Designing a minibinder against a bacterial YueH-like family protein

The binder covers a stretch of beta strands on a bacterial YueH-like family protein, along with the helical segments beside them. This surface offers methionines, aromatic rings and a proline for nonpolar packing, among serines and glutamates. All structures and binding outcomes here are computed predictions, and none has been measured.

Target sequence: MRIKSLQFHGMMMNVYHYHSNDLIMLAIPELFWSIELSKELDANQLYEELVMQLFNLLTEVEADALARNITDLIRNESKGE

Starting binder sequence: SLEEEAERLSKQLANFIRLVERIEKDYEENGGEDDEEDVEEFLETSQAEIEIGIAALEELEAELQ

The two are predicted to dock like this:
């Protein structure tokens, strides 16, 4: 499991990133939010799935910002890991 | 409305609890090389947030008649 910190609305939140055999599982406990995603999604598909799910909890602007931040965190995982 | 907020929180908590349980089970079966400390931190943090969420839901339900 990988842990990524991000700032949202002036608060620090932890995004937990867990890899199963064929799925990516993301969780933000502070938002009671989670999603299961295919490992085969590209960055645009990942962003679109995230914004769609986050829009149920957040405004469009908030969902877009958070989805972009999470996508960037996932796609910029540490080199050599 | 308070009723709509309570229902939304209830569904949100249920979905989150379900994923936490799935991660815990998958880790127990397949996670021998994952960072055990990070999984344990996730489980502990998630339990604490779930308790906060349950308390918030109980407060909303108490405000309903």
């Amino acid at each position: 499991m990988r842990i990524k910190s991000l700032q949202f609305h002036g608060m620090m939140m932890n995004v937990y990133h867990y890899h199963s055999n064929d799925l990516i599982m993301l969780a933000i406990p502070e938002l009671f939010w989670s999603i299961e995603l295919s490992k085969e999604l590209d960055a645009n598909q990942l962003y679109e799935e995230l914004v769609m799910q986050l829009f149920n909890l957040l405004t469009e602007v908030e969902a877009d910002a958070l989805a972009r931040n999470i996508t960037d965190l996932i796609r910029n995982e540490s080199k050599g890991e | 409305s308070l009723e709509e907020e309570a229902e939304r929180l209830s569904k949100q908590l249920a979905n989150f609890i379900r994923l936490v349980e799935r991660i815990e089970k998958d880790y127990e079966e397949n996670g021998g090389e994952d960072d055990e400390e990070d999984v344990e931190e996730f489980l502990e943090t998630s339990q604490a947030e779930i308790e906060i969420g349950i308390a918030a839901l109980e407060e909303l339900e108490a405000e309903l008649q």

The binder engages through two helices. On the first, L9, Q12, L13 and F16 gather around target F32, while L19, R22, I23, D26 and Y27 follow the strands. On the second, D38, F42, T45 and E49 run from target I3 to target P29 and E30. Each trial modifies the parent sequence, meaning the best design so far.

Trial 1. The substitution is D to I at position 38, where the aspartate rests against target I3. At first look, it seems neutral for predicted binding. The isoleucine keeps that contact and reaches target M1, as does binder V39, so extra nonpolar contact here appears insufficient by itself. The parent sequence stays.

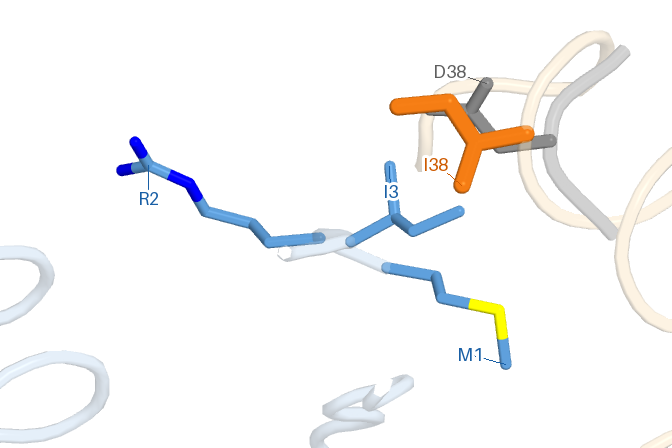
D to I at position 38, with the old side chain gray, the new one orange, and target M1, R2 and I3 blue. Here and below, any dashes link polar atoms that lie close in one sampled model; only those that persist from model to model count as bonds in the text.

Trial 2. D to A at position 38 comes with T to V at position 45; the old residues touch target I3 and P29, respectively. Judged against the parent sequence, the pair improves predicted binding and is carried forward. A38 touches target M1 and I3, V45 stays on target P29, and binder D26 gains a hydrogen bond to target S20. Replacing threonine's hydroxyl with a methyl may suit the proline ring, but neither substitution is tested alone.

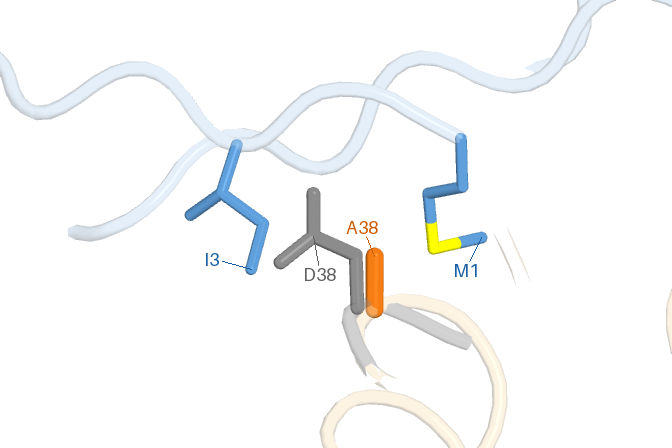
D to A at position 38, beside target M1 and I3.

Trial 3. Q to E at position 12 accompanies D to N at position 26. Q12 hydrogen-bonds to the target L31 backbone and touches target F32 and L57; D26 hydrogen-bonds to target Y18 and S20. If both substitutions are made, the binder is expected to bind worse, so neither is kept. Those hydrogen bonds disappear, leaving E12 against target L57 and N26 against target Y18. Glutamate cannot donate to a backbone carbonyl as glutamine can, which may explain part of the loss.

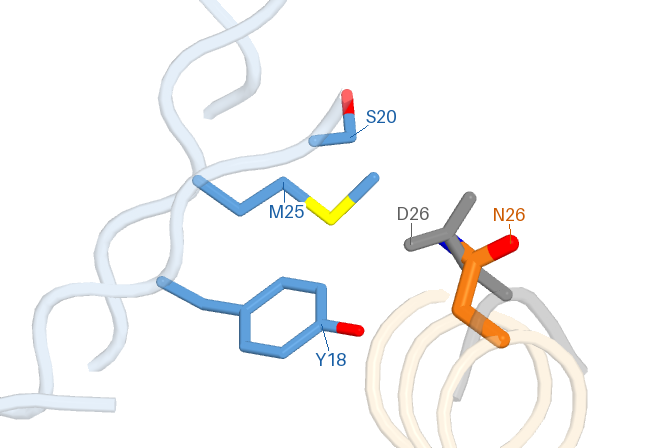
D to N at position 26, with target Y18, S20 and M25.

Trial 4. D to P at position 26 is paired with F to M at position 42. D26 bonds to target Y18 and S20, while F42 lies across target M1, Y16, A27 and P29. When introduced together, they severely impair predicted binding and are dropped. The binder cannot be placed reliably, so its new contacts are unknown. Proline may disrupt the first helix, and methionine may fill the aromatic ring's space poorly.

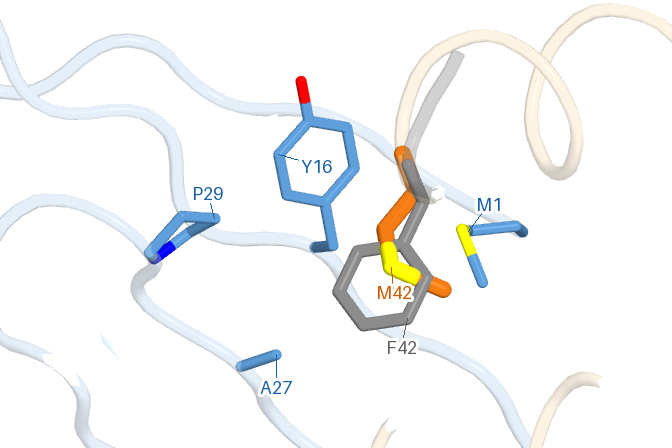
F to M at position 42, with target M1, Y16, A27 and P29.

Trial 5. The substitutions are R to Q at position 22 and E to D at position 49. R22 forms a salt bridge with target E36; E49 touches target P29 and the similarly charged E30. After these changes, the binder shows a loss in modelled affinity, and the parent sequence stands. Q22 only grazes target E36, and D49 retains just target P29. Either the missing salt bridge or the shorter reach at position 49 could be responsible.

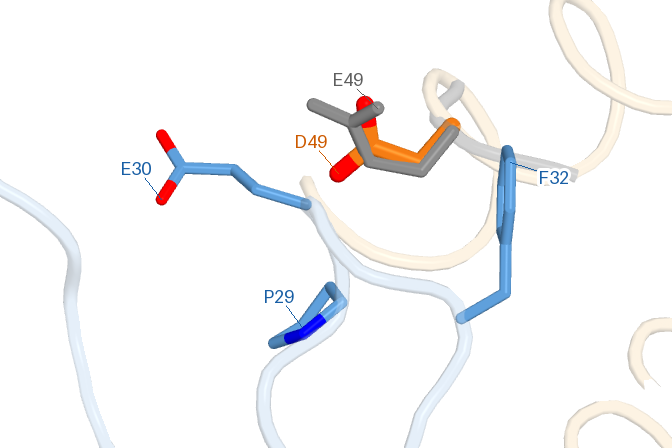
E to D at position 49, near target P29, E30 and F32.

Trial 6. L to I at position 13 joins I to T at position 23. L13 sits on target F32, and I23 against target M1, Y18 and M25. This variant's predicted affinity is far lower, and it is set aside. I13 still meets target F32, while T23 hydrogen-bonds to target Y18 but leaves both methionines. Binder Q12 also loses its bond to target L31. Poorer nonpolar coverage is a plausible cause, as is the weaker helix preference of both new residues.

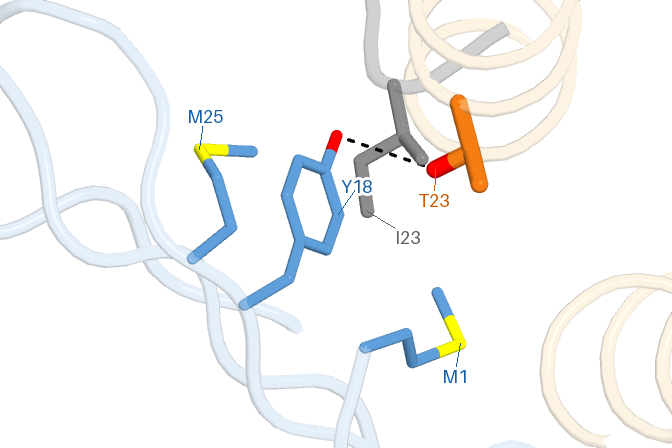
I to T at position 23, with target M1, Y18 and M25.

Trial 7. S to V at position 46 replaces a residue that only brushes target P29. On a quick reading of the prediction, it seems to hurt binding, so serine stays. Valine makes similarly faint contact. Elsewhere, binder Q12 shifts its hydrogen bond from the backbone of target L31 to that of F32, and binder L19 leaves target S34 and E36. The branched side chain may act indirectly, changing how the helices sit.

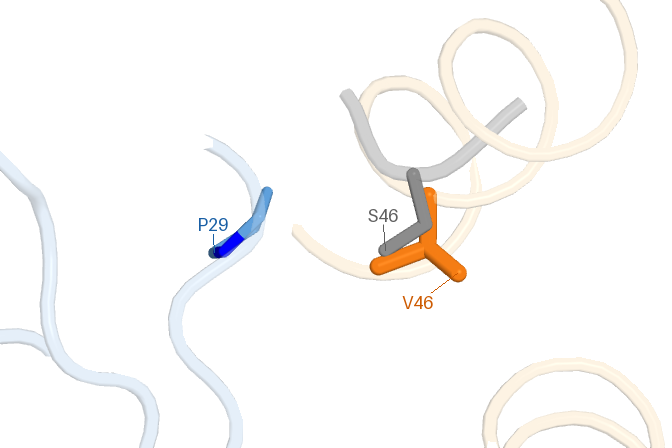
S to V at position 46, beside target P29.

Trial 8. F to L at position 16 removes a ring lying against target P29 and F32. Compared with the parent sequence, it confers improved predicted binding and is carried forward. L16 gives up that packing, but its backbone hydrogen-bonds to target S34. Binder R8 gains contact with target L57, and binder Q12 adds a bond to the target F32 backbone. The smaller side chain may let the first helix settle more favorably, despite binder D26 losing its bond to target S20 and binder F42 leaving target P29.

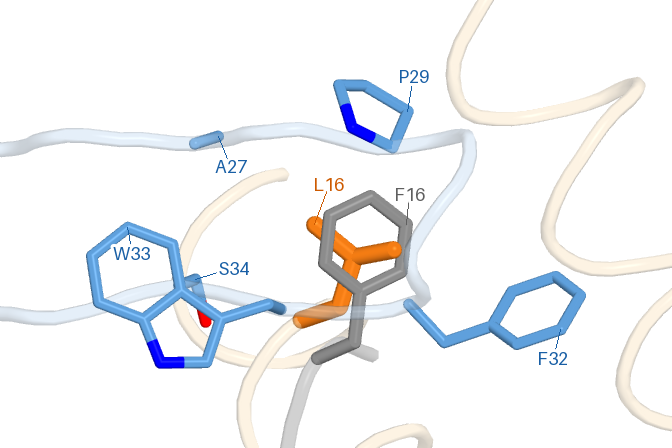
F to L at position 16, with target A27, P29, F32, W33 and S34.

Trial 9. D to Q at position 34 alters a binder loop residue that skims target M1 and Y18. If it is made, the binder is expected to bind about equally well, leaving the parent sequence unchanged. Q34 hydrogen-bonds to the backbones of target M1 and H19 and rests on target Y18. The cost of ordering a flexible loop may offset these additions.

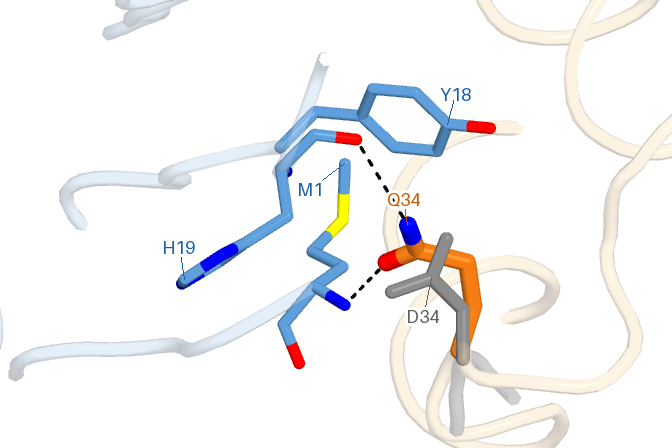
D to Q at position 34, near target M1, Y18 and H19.

Trial 10. R to Y at position 22 comes with A to E at position 38. R22 pairs with target E36, and A38 touches target M1 and I3. Introduced into this binder, they have little effect on computed binding and are not adopted. Y22 hydrogen-bonds to target S20 and lies against target M25, perhaps compensating for the lost salt bridge. E38 keeps alanine's contacts, consistent with a tolerant position.

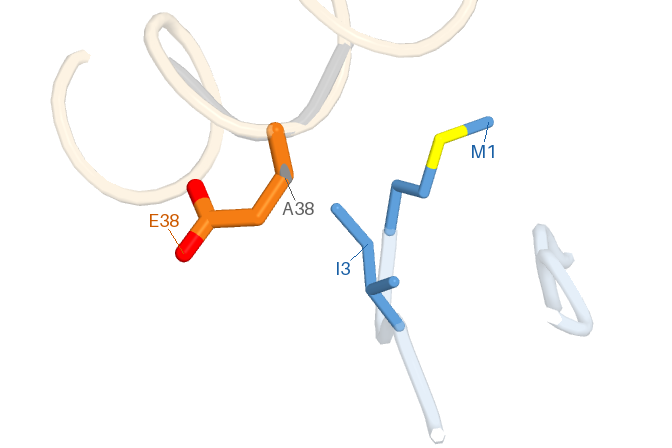
A to E at position 38, beside target M1 and I3.

Trial 11. N to E at position 15 accompanies E to H at position 41. N15 scarcely reaches target S34; E41 touches target I3 and hydrogen-bonds to target Y16. After both substitutions, predicted affinity is about level with the parent sequence, which is retained. E15 remains peripheral, while H41 preserves glutamate's contacts and adds packing against target Y16. Either side chain appears able to serve that tyrosine.

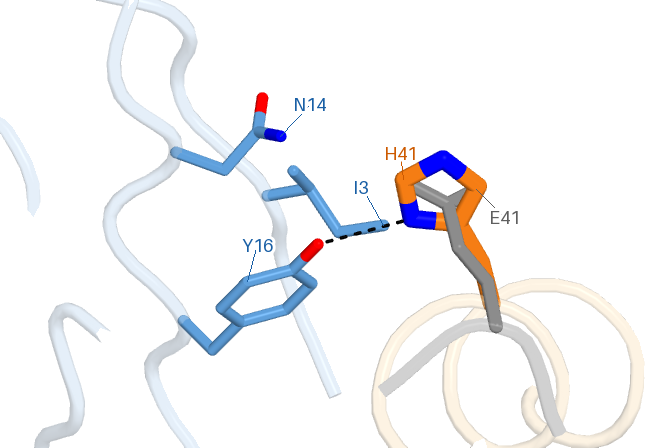
E to H at position 41, with target I3, N14 and Y16.

Trial 12. L to V at position 19 shortens a side chain touching target M25, S34 and E36. The variant's modelled affinity is similar, so leucine stays. V19 loses target M25, but binder R18 gains a salt bridge to target E36 and binder D26 meets target S20. These changes may roughly cancel.

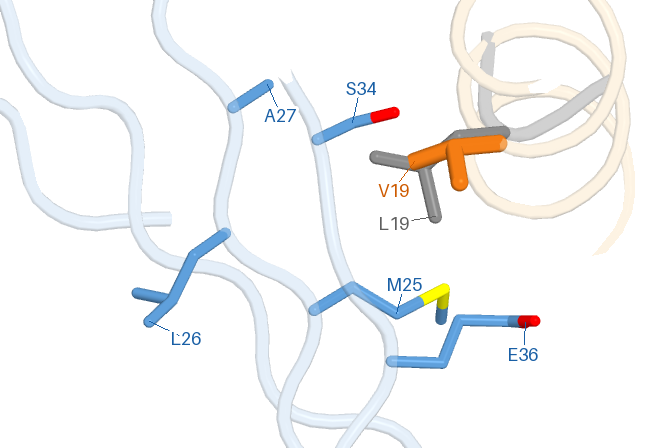
L to V at position 19, with target M25, L26, A27, S34 and E36.

Trial 13. L to Q at position 16 is combined with S to D at position 46. The L16 backbone bonds to target S34, and S46 grazes target P29. At a glance, the pair seems to hurt predicted binding badly, and it is dropped. Q16 lies on target F32 without the backbone bond, D46 meets target P29, and binder Q12 loses its bond to target L31. Placing polar groups against nonpolar rings is probably costly, and binder D26 now also approaches the like charge of target D22.

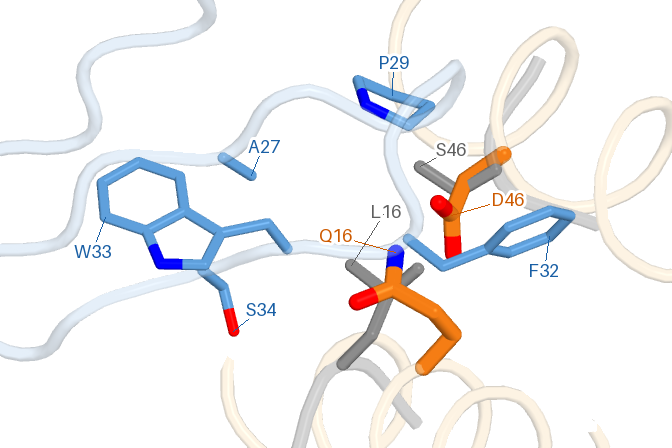
L to Q at position 16 and S to D at position 46, with target A27, P29, F32, W33 and S34.

Trial 14. R to W at position 8 joins F to H at position 42. R8 bonds to the target N56 backbone and touches target L57; F42 covers target M1, Y16 and A27. Judged against the parent sequence, predicted binding is greatly diminished, and neither is kept. The binder shifts, placing W8 on target F32 and L57, and H42 on target I3 and Y16, with a hydrogen bond to the latter. Binder Q12 trades its bonds to target L31 and F32 for bonds to S34. Tryptophan's bulk or histidine's polarity could drive the move.

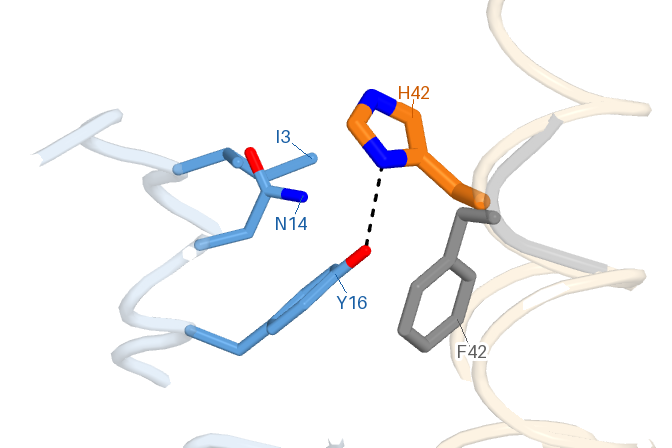
F to H at position 42, with target I3, N14 and Y16 and the old binder laid onto the new pose.

Trial 15. L to R at position 13 is paired with V to A at position 39. L13 rests on target F32, while V39 lightly touches target M1 and Y18. With both made, the binder is expected to bind far worse, so the parent sequence stands. R13 hardly reaches target F32, A39 only skims target M1, and binder R8 and Q12 lose their bonds to target N56 and L31, respectively. A charge replacing leucine beside the ring is a likely cause, though alanine may contribute.

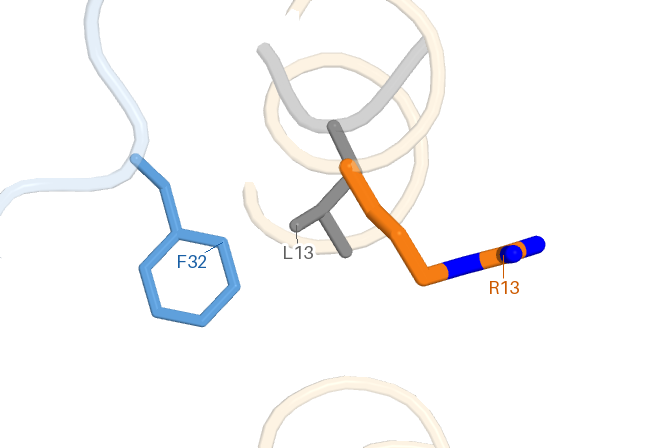
L to R at position 13, beside target F32.

Trial 16. I to L at position 52 changes a residue in marginal contact with target F32. When introduced, it has no clear effect on predicted binding and is not retained. L52 makes no consistent target contact, suggesting a peripheral position. Binder L16 gains contact with target P29, while binder R8 loses its bond to target N56.

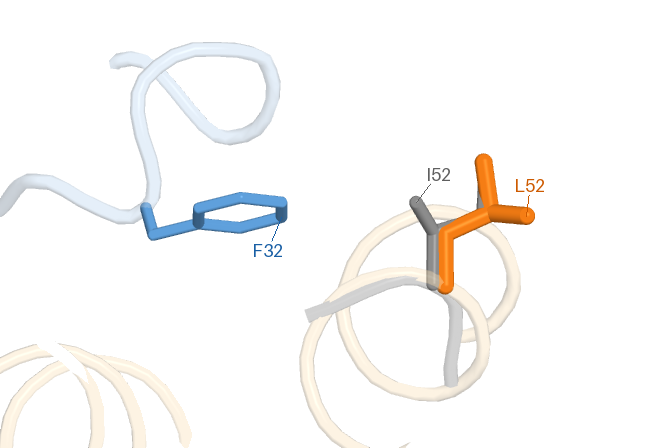
I to L at position 52, near target F32.

The best design comes from trial 8 and carries F to L at position 16, D to A at position 38 and T to V at position 45. It is predicted to bind far better than the starting design, with a confidently modelled interface.

Final binder sequence: SLEEEAERLSKQLANLIRLVERIEKDYEENGGEDDEEAVEEFLEVSQAEIEIGIAALEELEAELQ

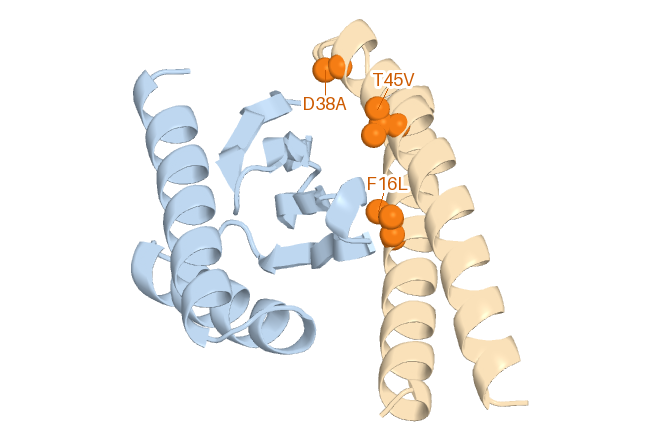
The whole final complex, with the target pale blue, the binder pale orange, and side chains that differ from the start as orange spheres.

The predictions favor nonpolar packing around target F32, supplied by binder L9 and L13, with glutamine at position 12 bonding to the neighboring target backbone. Every variant seen to lose that glutamine's bond to target L31 fares worse, whereas the bond from binder R8 to target N56 appears dispensable. Leucine is preferred to phenylalanine at position 16, and serine to valine at position 46.

Across the rest of the surface, the favored design places hydrophobic I23 on target M1, Y18 and M25, aromatic F42 on target M1, Y16 and A27, and V45 on target P29. Binder D26 and E41 provide hydrogen bonds to target Y18 and Y16, respectively. Binder positions 15, 19, 34, 38, 41 and 52 tolerate the alternatives tried, and position 22 appears to accept either arginine or tyrosine.

The predictions argue against polar or charged replacements at binder positions 13, 16, 23 and 42, glutamate at 12, and proline within the first helix, although each of these cautions rests on paired substitutions. They favor preserving the fit around target L31 and F32 over adding contacts at the edge of the interface.